Sequence variants of a nanobody against a halobacterial response regulator receiver protein

The target is a response regulator receiver protein from Halobacteria. The site spans helices, loops and a little strand, and mixes exposed aliphatic side chains with several aspartates.

Target sequence: MTAEIVIAEDDETTREVVEFNLTDNGWDVVAFTDGDACWEHLGSRTSDPPDLVVLDVMMPELDGISVLERIRDHDALVDLPVVMLTSRNREEDIVQALDAGADDFVAKPFSEAELVGRIEVVLDAV

The binder is a 121-residue nanobody, starting from: QVQLVESGGGLVQAGGSLRLSCAASGFFHPFAPYGWYRQAPGKQRELVAAILGVGFTEYADFVKGRFTISRGNAKNTVYLQMNSLSVEDTAVYYCATGHGRPTDFGSVAYWGQGTQVTVSS

All structures here are computed, and the effect of each mutation is inferred from those predictions rather than measured. Numbering runs sequentially along each chain, not by an antibody scheme. Mutations are always in the binder, and each round is made on the baseline, the best design so far.

Round 1 makes T103→L in CDR3, where the threonine has no consistent contact with the target. This is a large loss for predicted binding. The variant cannot be placed reliably on the target, and the starting contacts don't explain why.

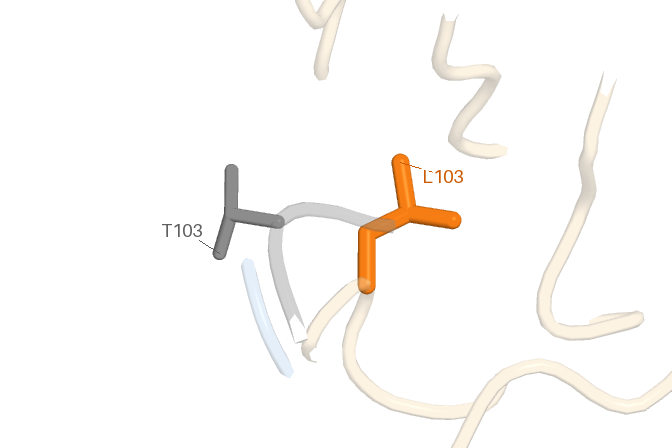
T103→L, with the old side chain gray and the new one orange; target residues, blue in close-ups, are too distant to appear here. Only one of the repeated predictions is pictured each time, with dashes for its possible hydrogen bonds; the text follows the consensus of the predictions, so the two can differ.

Round 2 pairs F27→N with F31→M in CDR1. F27 rests on target D79, while F31 lies against target D103, V121, V122 and A125 and makes a backbone hydrogen bond to D103. Predicted binding moves sharply downward, with no dependable bound model. Losing a ring from that largely hydrophobic patch is a plausible cause, but the two mutations can't be separated here.

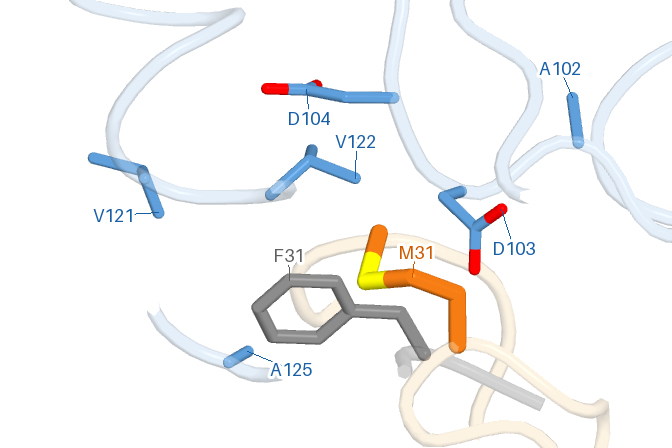
F31→M, overlaid on the baseline pose, near target D103, V121, V122 and A125.

Round 3 makes F31→L alone, replacing the ring on that same patch. Against the baseline, it loses heavily on predicted affinity, and its position on the target becomes uncertain. Leucine is still hydrophobic, so I suspect the patch needs the size and flat shape of phenylalanine.

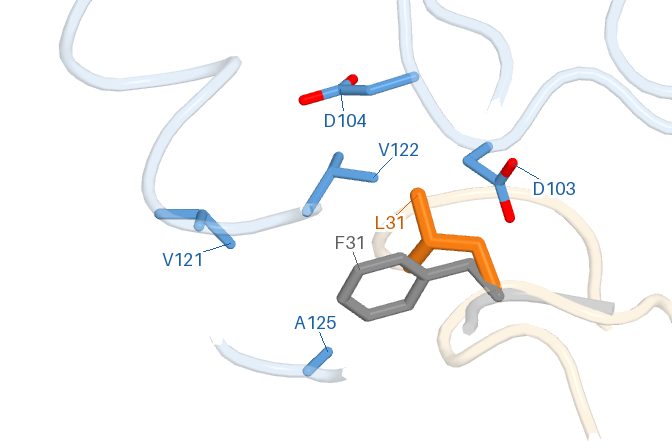
F31→L, overlaid on the baseline pose, among target D103, D104, V121, V122 and A125.

Round 4 makes P30→V in CDR1, where proline touches target P81, D103, A125 and V126. The mutation comes out as affinity-lowering in the prediction. Valine keeps all but P81, and binder F56 loses contact with target V95. Proline's restricted backbone may help hold the loop in a shape that fits.

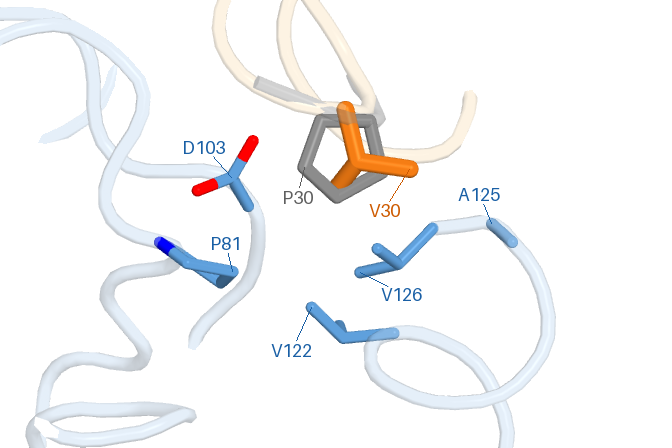
P30→V beside target P81, D103, A125 and V126.

Round 5 combines A32→K in CDR1 with G53→R in CDR2. A32 only grazes target D103, and G53 brushes target L98, A102 and D103. The pair is a large loss for modelled binding and leaves no convincing complex. Positive charge might seem to suit an acidic site, but one or both positions probably lack room for a long side chain.

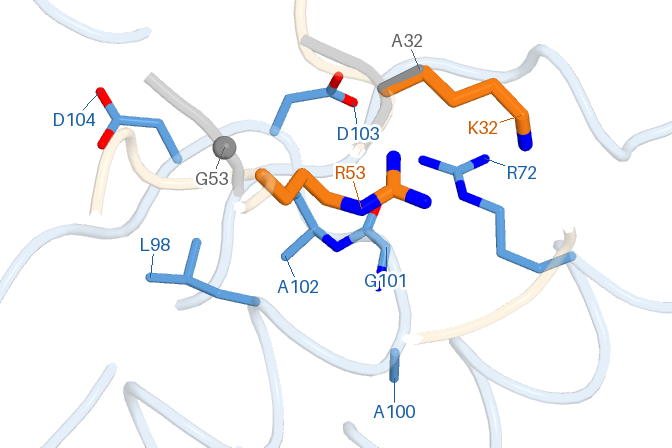
G53→R and A32→K, overlaid on the baseline pose, near target L98, A102, D103 and D104.

Round 6 tries F31→K, at the ring covering target V121, V122 and A125, with G100→K, at a CDR3 glycine that skims target D99. The predicted direction is steeply downward, and no binding mode can be trusted. A charge on the hydrophobic patch is likely costly, although the CDR3 lysine could also contribute.

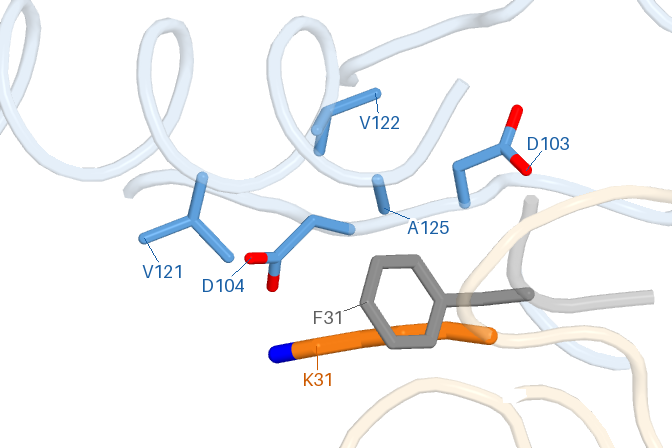
F31→K with target D103, D104, V121, V122 and A125.

Round 7 makes P102→I in CDR3, where proline has no lasting contact with the target. Against the baseline, still the starting design, it wins on predicted affinity by a wide margin and is carried forward. The backbone of I102 hydrogen-bonds to target D99, and binder R101 trades its packing on D99 for a backbone-to-backbone bond. Binder F56 gains target E91 and I94, while binder F28 loses its backbone bond to target D79. Proline has no amide hydrogen to donate, so the benefit may come more from a freed backbone than from the isoleucine side chain.

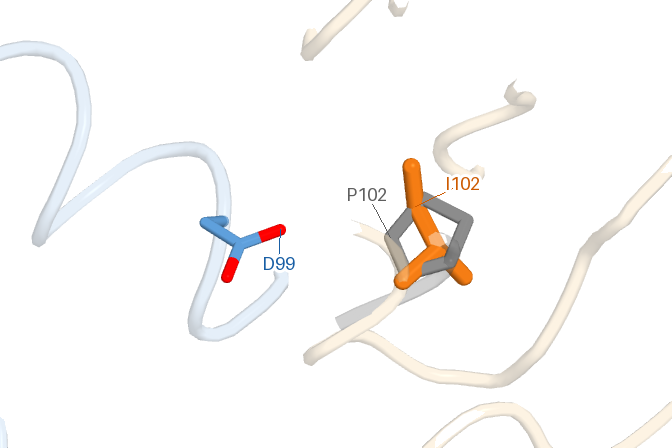
P102→I next to target D99.

Round 8 combines F31→Y with F56→E. F31 occupies its patch around target V122, and F56, in CDR2, lies across target E91, I94, V95 and L98. The variant is predicted to be strongly affinity-lowering and has no reliable placement. Glutamate would put a negative charge on a greasy helix face near target E91, and the tyrosine hydroxyl may crowd its patch. Either could be responsible.

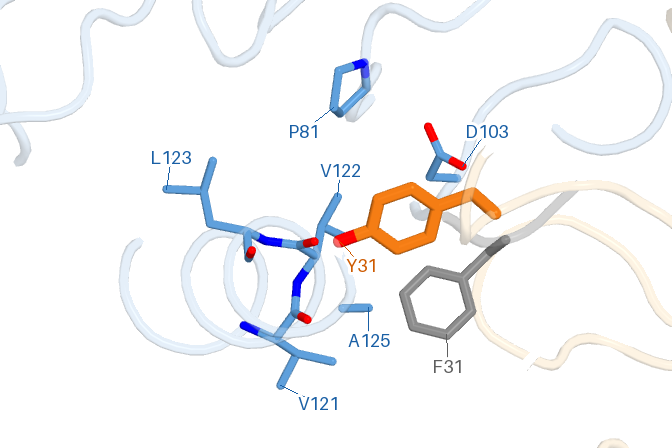
F31→Y, overlaid on the baseline pose, near target P81, D103, V121, V122 and A125.

Round 9 makes V54→N in CDR2. The valine sits against target D104 and shares a main-chain hydrogen bond with target D103. This is a large loss for computed binding, and the complex is no longer well defined. Asparagine could in principle make the same backbone bond, which suggests that valine's branched, nonpolar side chain helps seat this segment.

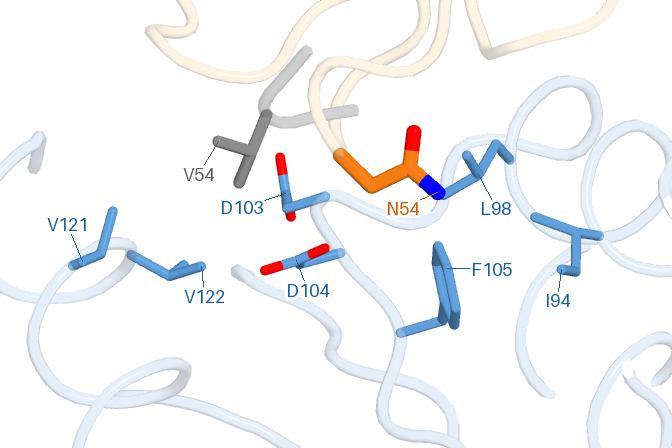
V54→N, overlaid on the baseline pose, among target D103, D104, F105 and V121.

Round 10 makes E58→L in CDR2, where glutamate leans on target V95. Predicted binding moves upward, and L58 joins I102 in the baseline. Leucine touches target E91 as well as V95, and binder L52 also reaches V95, though binder K75 loses a hydrogen bond to the backbone of target A125. Leucine is probably a better partner for the valine, and it removes a negative charge near E91.

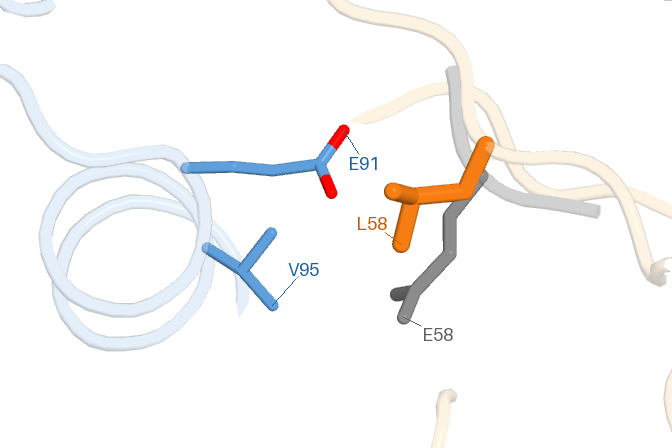
E58→L beside target E91 and V95.

Round 11 makes F28→Y in CDR1, at a ring now in only glancing contact with target D79. It roughly ties with the baseline on predicted affinity and is not kept. Tyrosine finds no stable partner, binder H29 loses its contacts with target R72 and G101, and binder L52 gains target D99. A position this peripheral can apparently accommodate the hydroxyl.

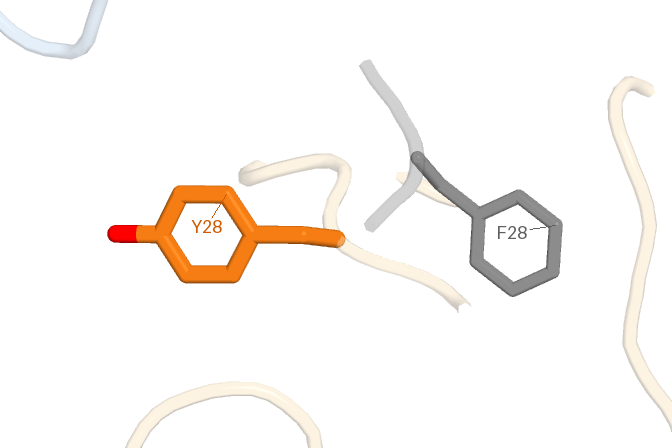
F28→Y, with the old binder overlaid on the new pose and no target residue near enough to draw.

Round 12 pairs F27→S with H29→R. F27 by now just brushes target D79, while H29 hydrogen-bonds to target R72 and D103 and touches D79 and G101. The variant is predicted to be affinity-enhancing, and both mutations enter the baseline. S27 stays marginal. R29 forms a salt bridge with target D103 and a hydrogen bond to the G101 backbone, while lying against D79 and the like-charged R72. Binder L52 gains target D99, binder P30 loses target P81 and V126, and binder F31 loses its backbone bond. The salt bridge is the likeliest source of the gain, but neither mutation is tested alone.

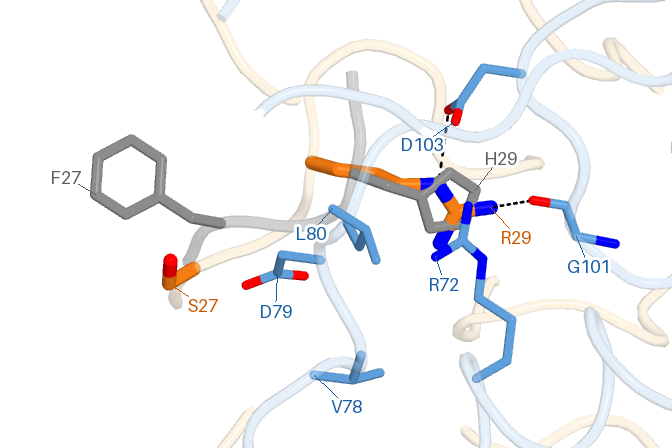
H29→R and F27→S with target R72, D79, G101 and D103.

Round 13 combines H99→N and R101→P in CDR3. H99 rests on target R72 and V78, and R101 now has a salt bridge to target D73 along with its backbone bond to target D99. The pair is about neutral for predicted binding, so the baseline stands. N99 keeps only V78, and P101 replaces both polar links with packing against target D99 and A100, which may offset what is lost.

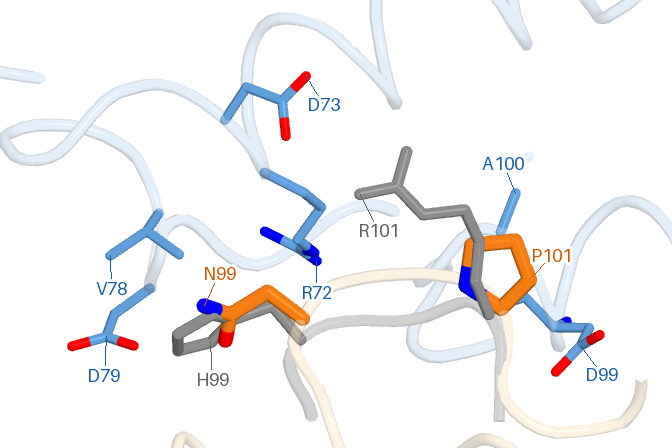
H99→N and R101→P near target R72, D73, V78, D99 and A100.

Round 14 makes R101→G, removing the side chain that pairs with target D73. Predicted binding moves in neither direction to speak of, and arginine stays. Glycine retains the backbone bond to target D99, so the salt bridge seems to add little, as is common for ion pairs on a protein surface.

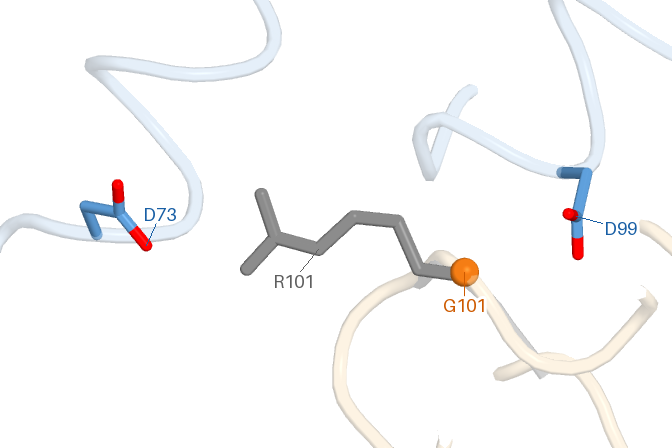
R101→G with target D73 and D99.

Round 15 combines R29→N with F31→H. R29 bridges to target D103, and F31 covers target D103, V122 and A125. Against the baseline, the variant loses badly on predicted affinity. N29 hardly reaches the target. H31 hydrogen-bonds to D103 and keeps V122 but gives up A125, and binder V54 loses target V121. The new bond presumably cannot repay the lost salt bridge and nonpolar packing, though each mutation's share is unknown.

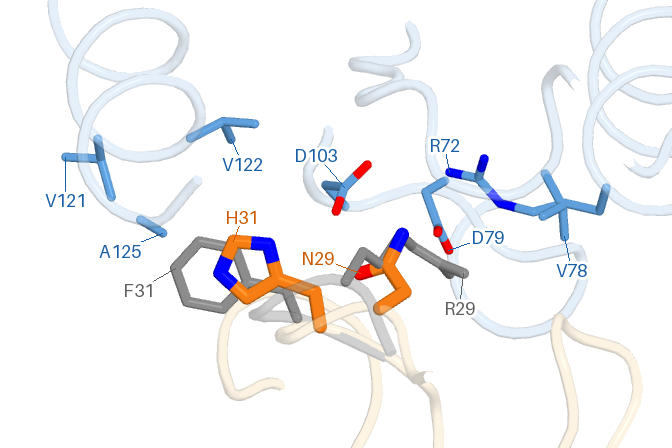
R29→N and F31→H among target R72, D79, D103, V122 and A125.

Round 16 pairs S27→K with H99→M. S27 lightly touches target D79, and H99 sits on target R72 and V78. The prediction classes the variant as affinity-lowering, and it is set aside. K27 still only grazes D79, and M99 has the same partners as histidine, so the contacts don't account for the drop.

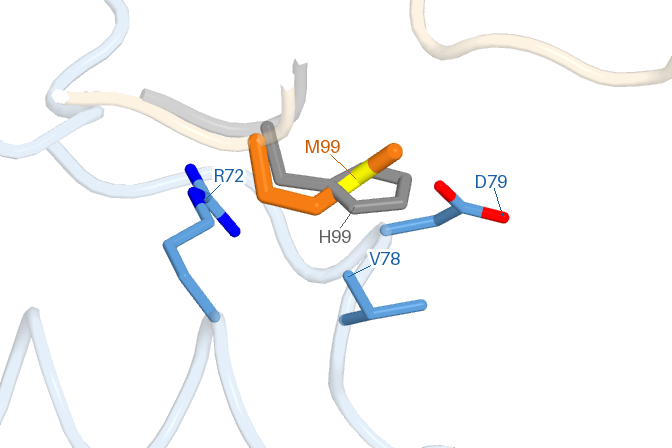
H99→M beside target R72, V78 and D79.

The best design of the series is the one from round 12. It carries F27→S, H29→R, E58→L and P102→I, has a confidently modelled interface, and is predicted to bind far better than the start.

Final sequence: QVQLVESGGGLVQAGGSLRLSCAASGSFRPFAPYGWYRQAPGKQRELVAAILGVGFTLYADFVKGRFTISRGNAKNTVYLQMNSLSVEDTAVYYCATGHGRITDFGSVAYWGQGTQVTVSS

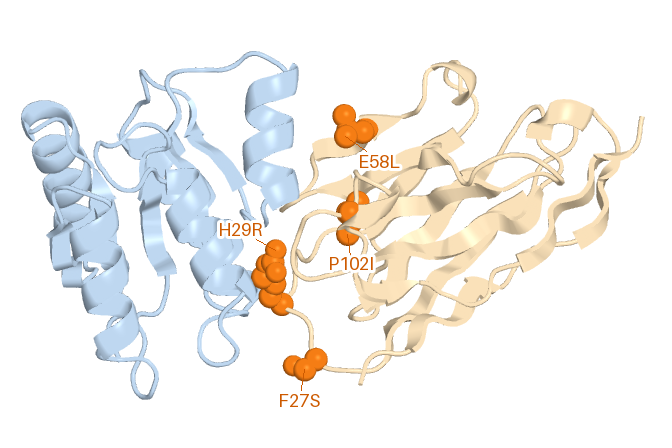
The whole final complex, with the target pale blue, the binder pale orange and the side chains that differ from the start as orange spheres.

The predictions favor a binder that uses all three loops. In CDR1 they favor phenylalanine at 31 against target V122 and A125, proline at 30, and arginine at 29 reaching target D103, the arginine introduced together with serine at 27. In CDR2 they favor nonpolar side chains, with V54 against target D104 and V121, and L52, F56 and L58 covering the helix face of target I94, V95 and L98. In CDR3 the backbone seems to matter most. Binder residues 101 to 103 all hydrogen-bond through it to target D99, with isoleucine preferred to proline at 102 and threonine, which adds a further hydrogen bond, preferred to leucine at 103.

The binder has some latitude at 28 and in the side chain at 101. The predictions argue against replacing F31, even with leucine, against asparagine at 54, and against glutamate at 58. Less certainly, since the evidence comes from paired mutations, they also discourage an acid at 56 and long, positively charged side chains at the small binder residues A32, G53 and G100.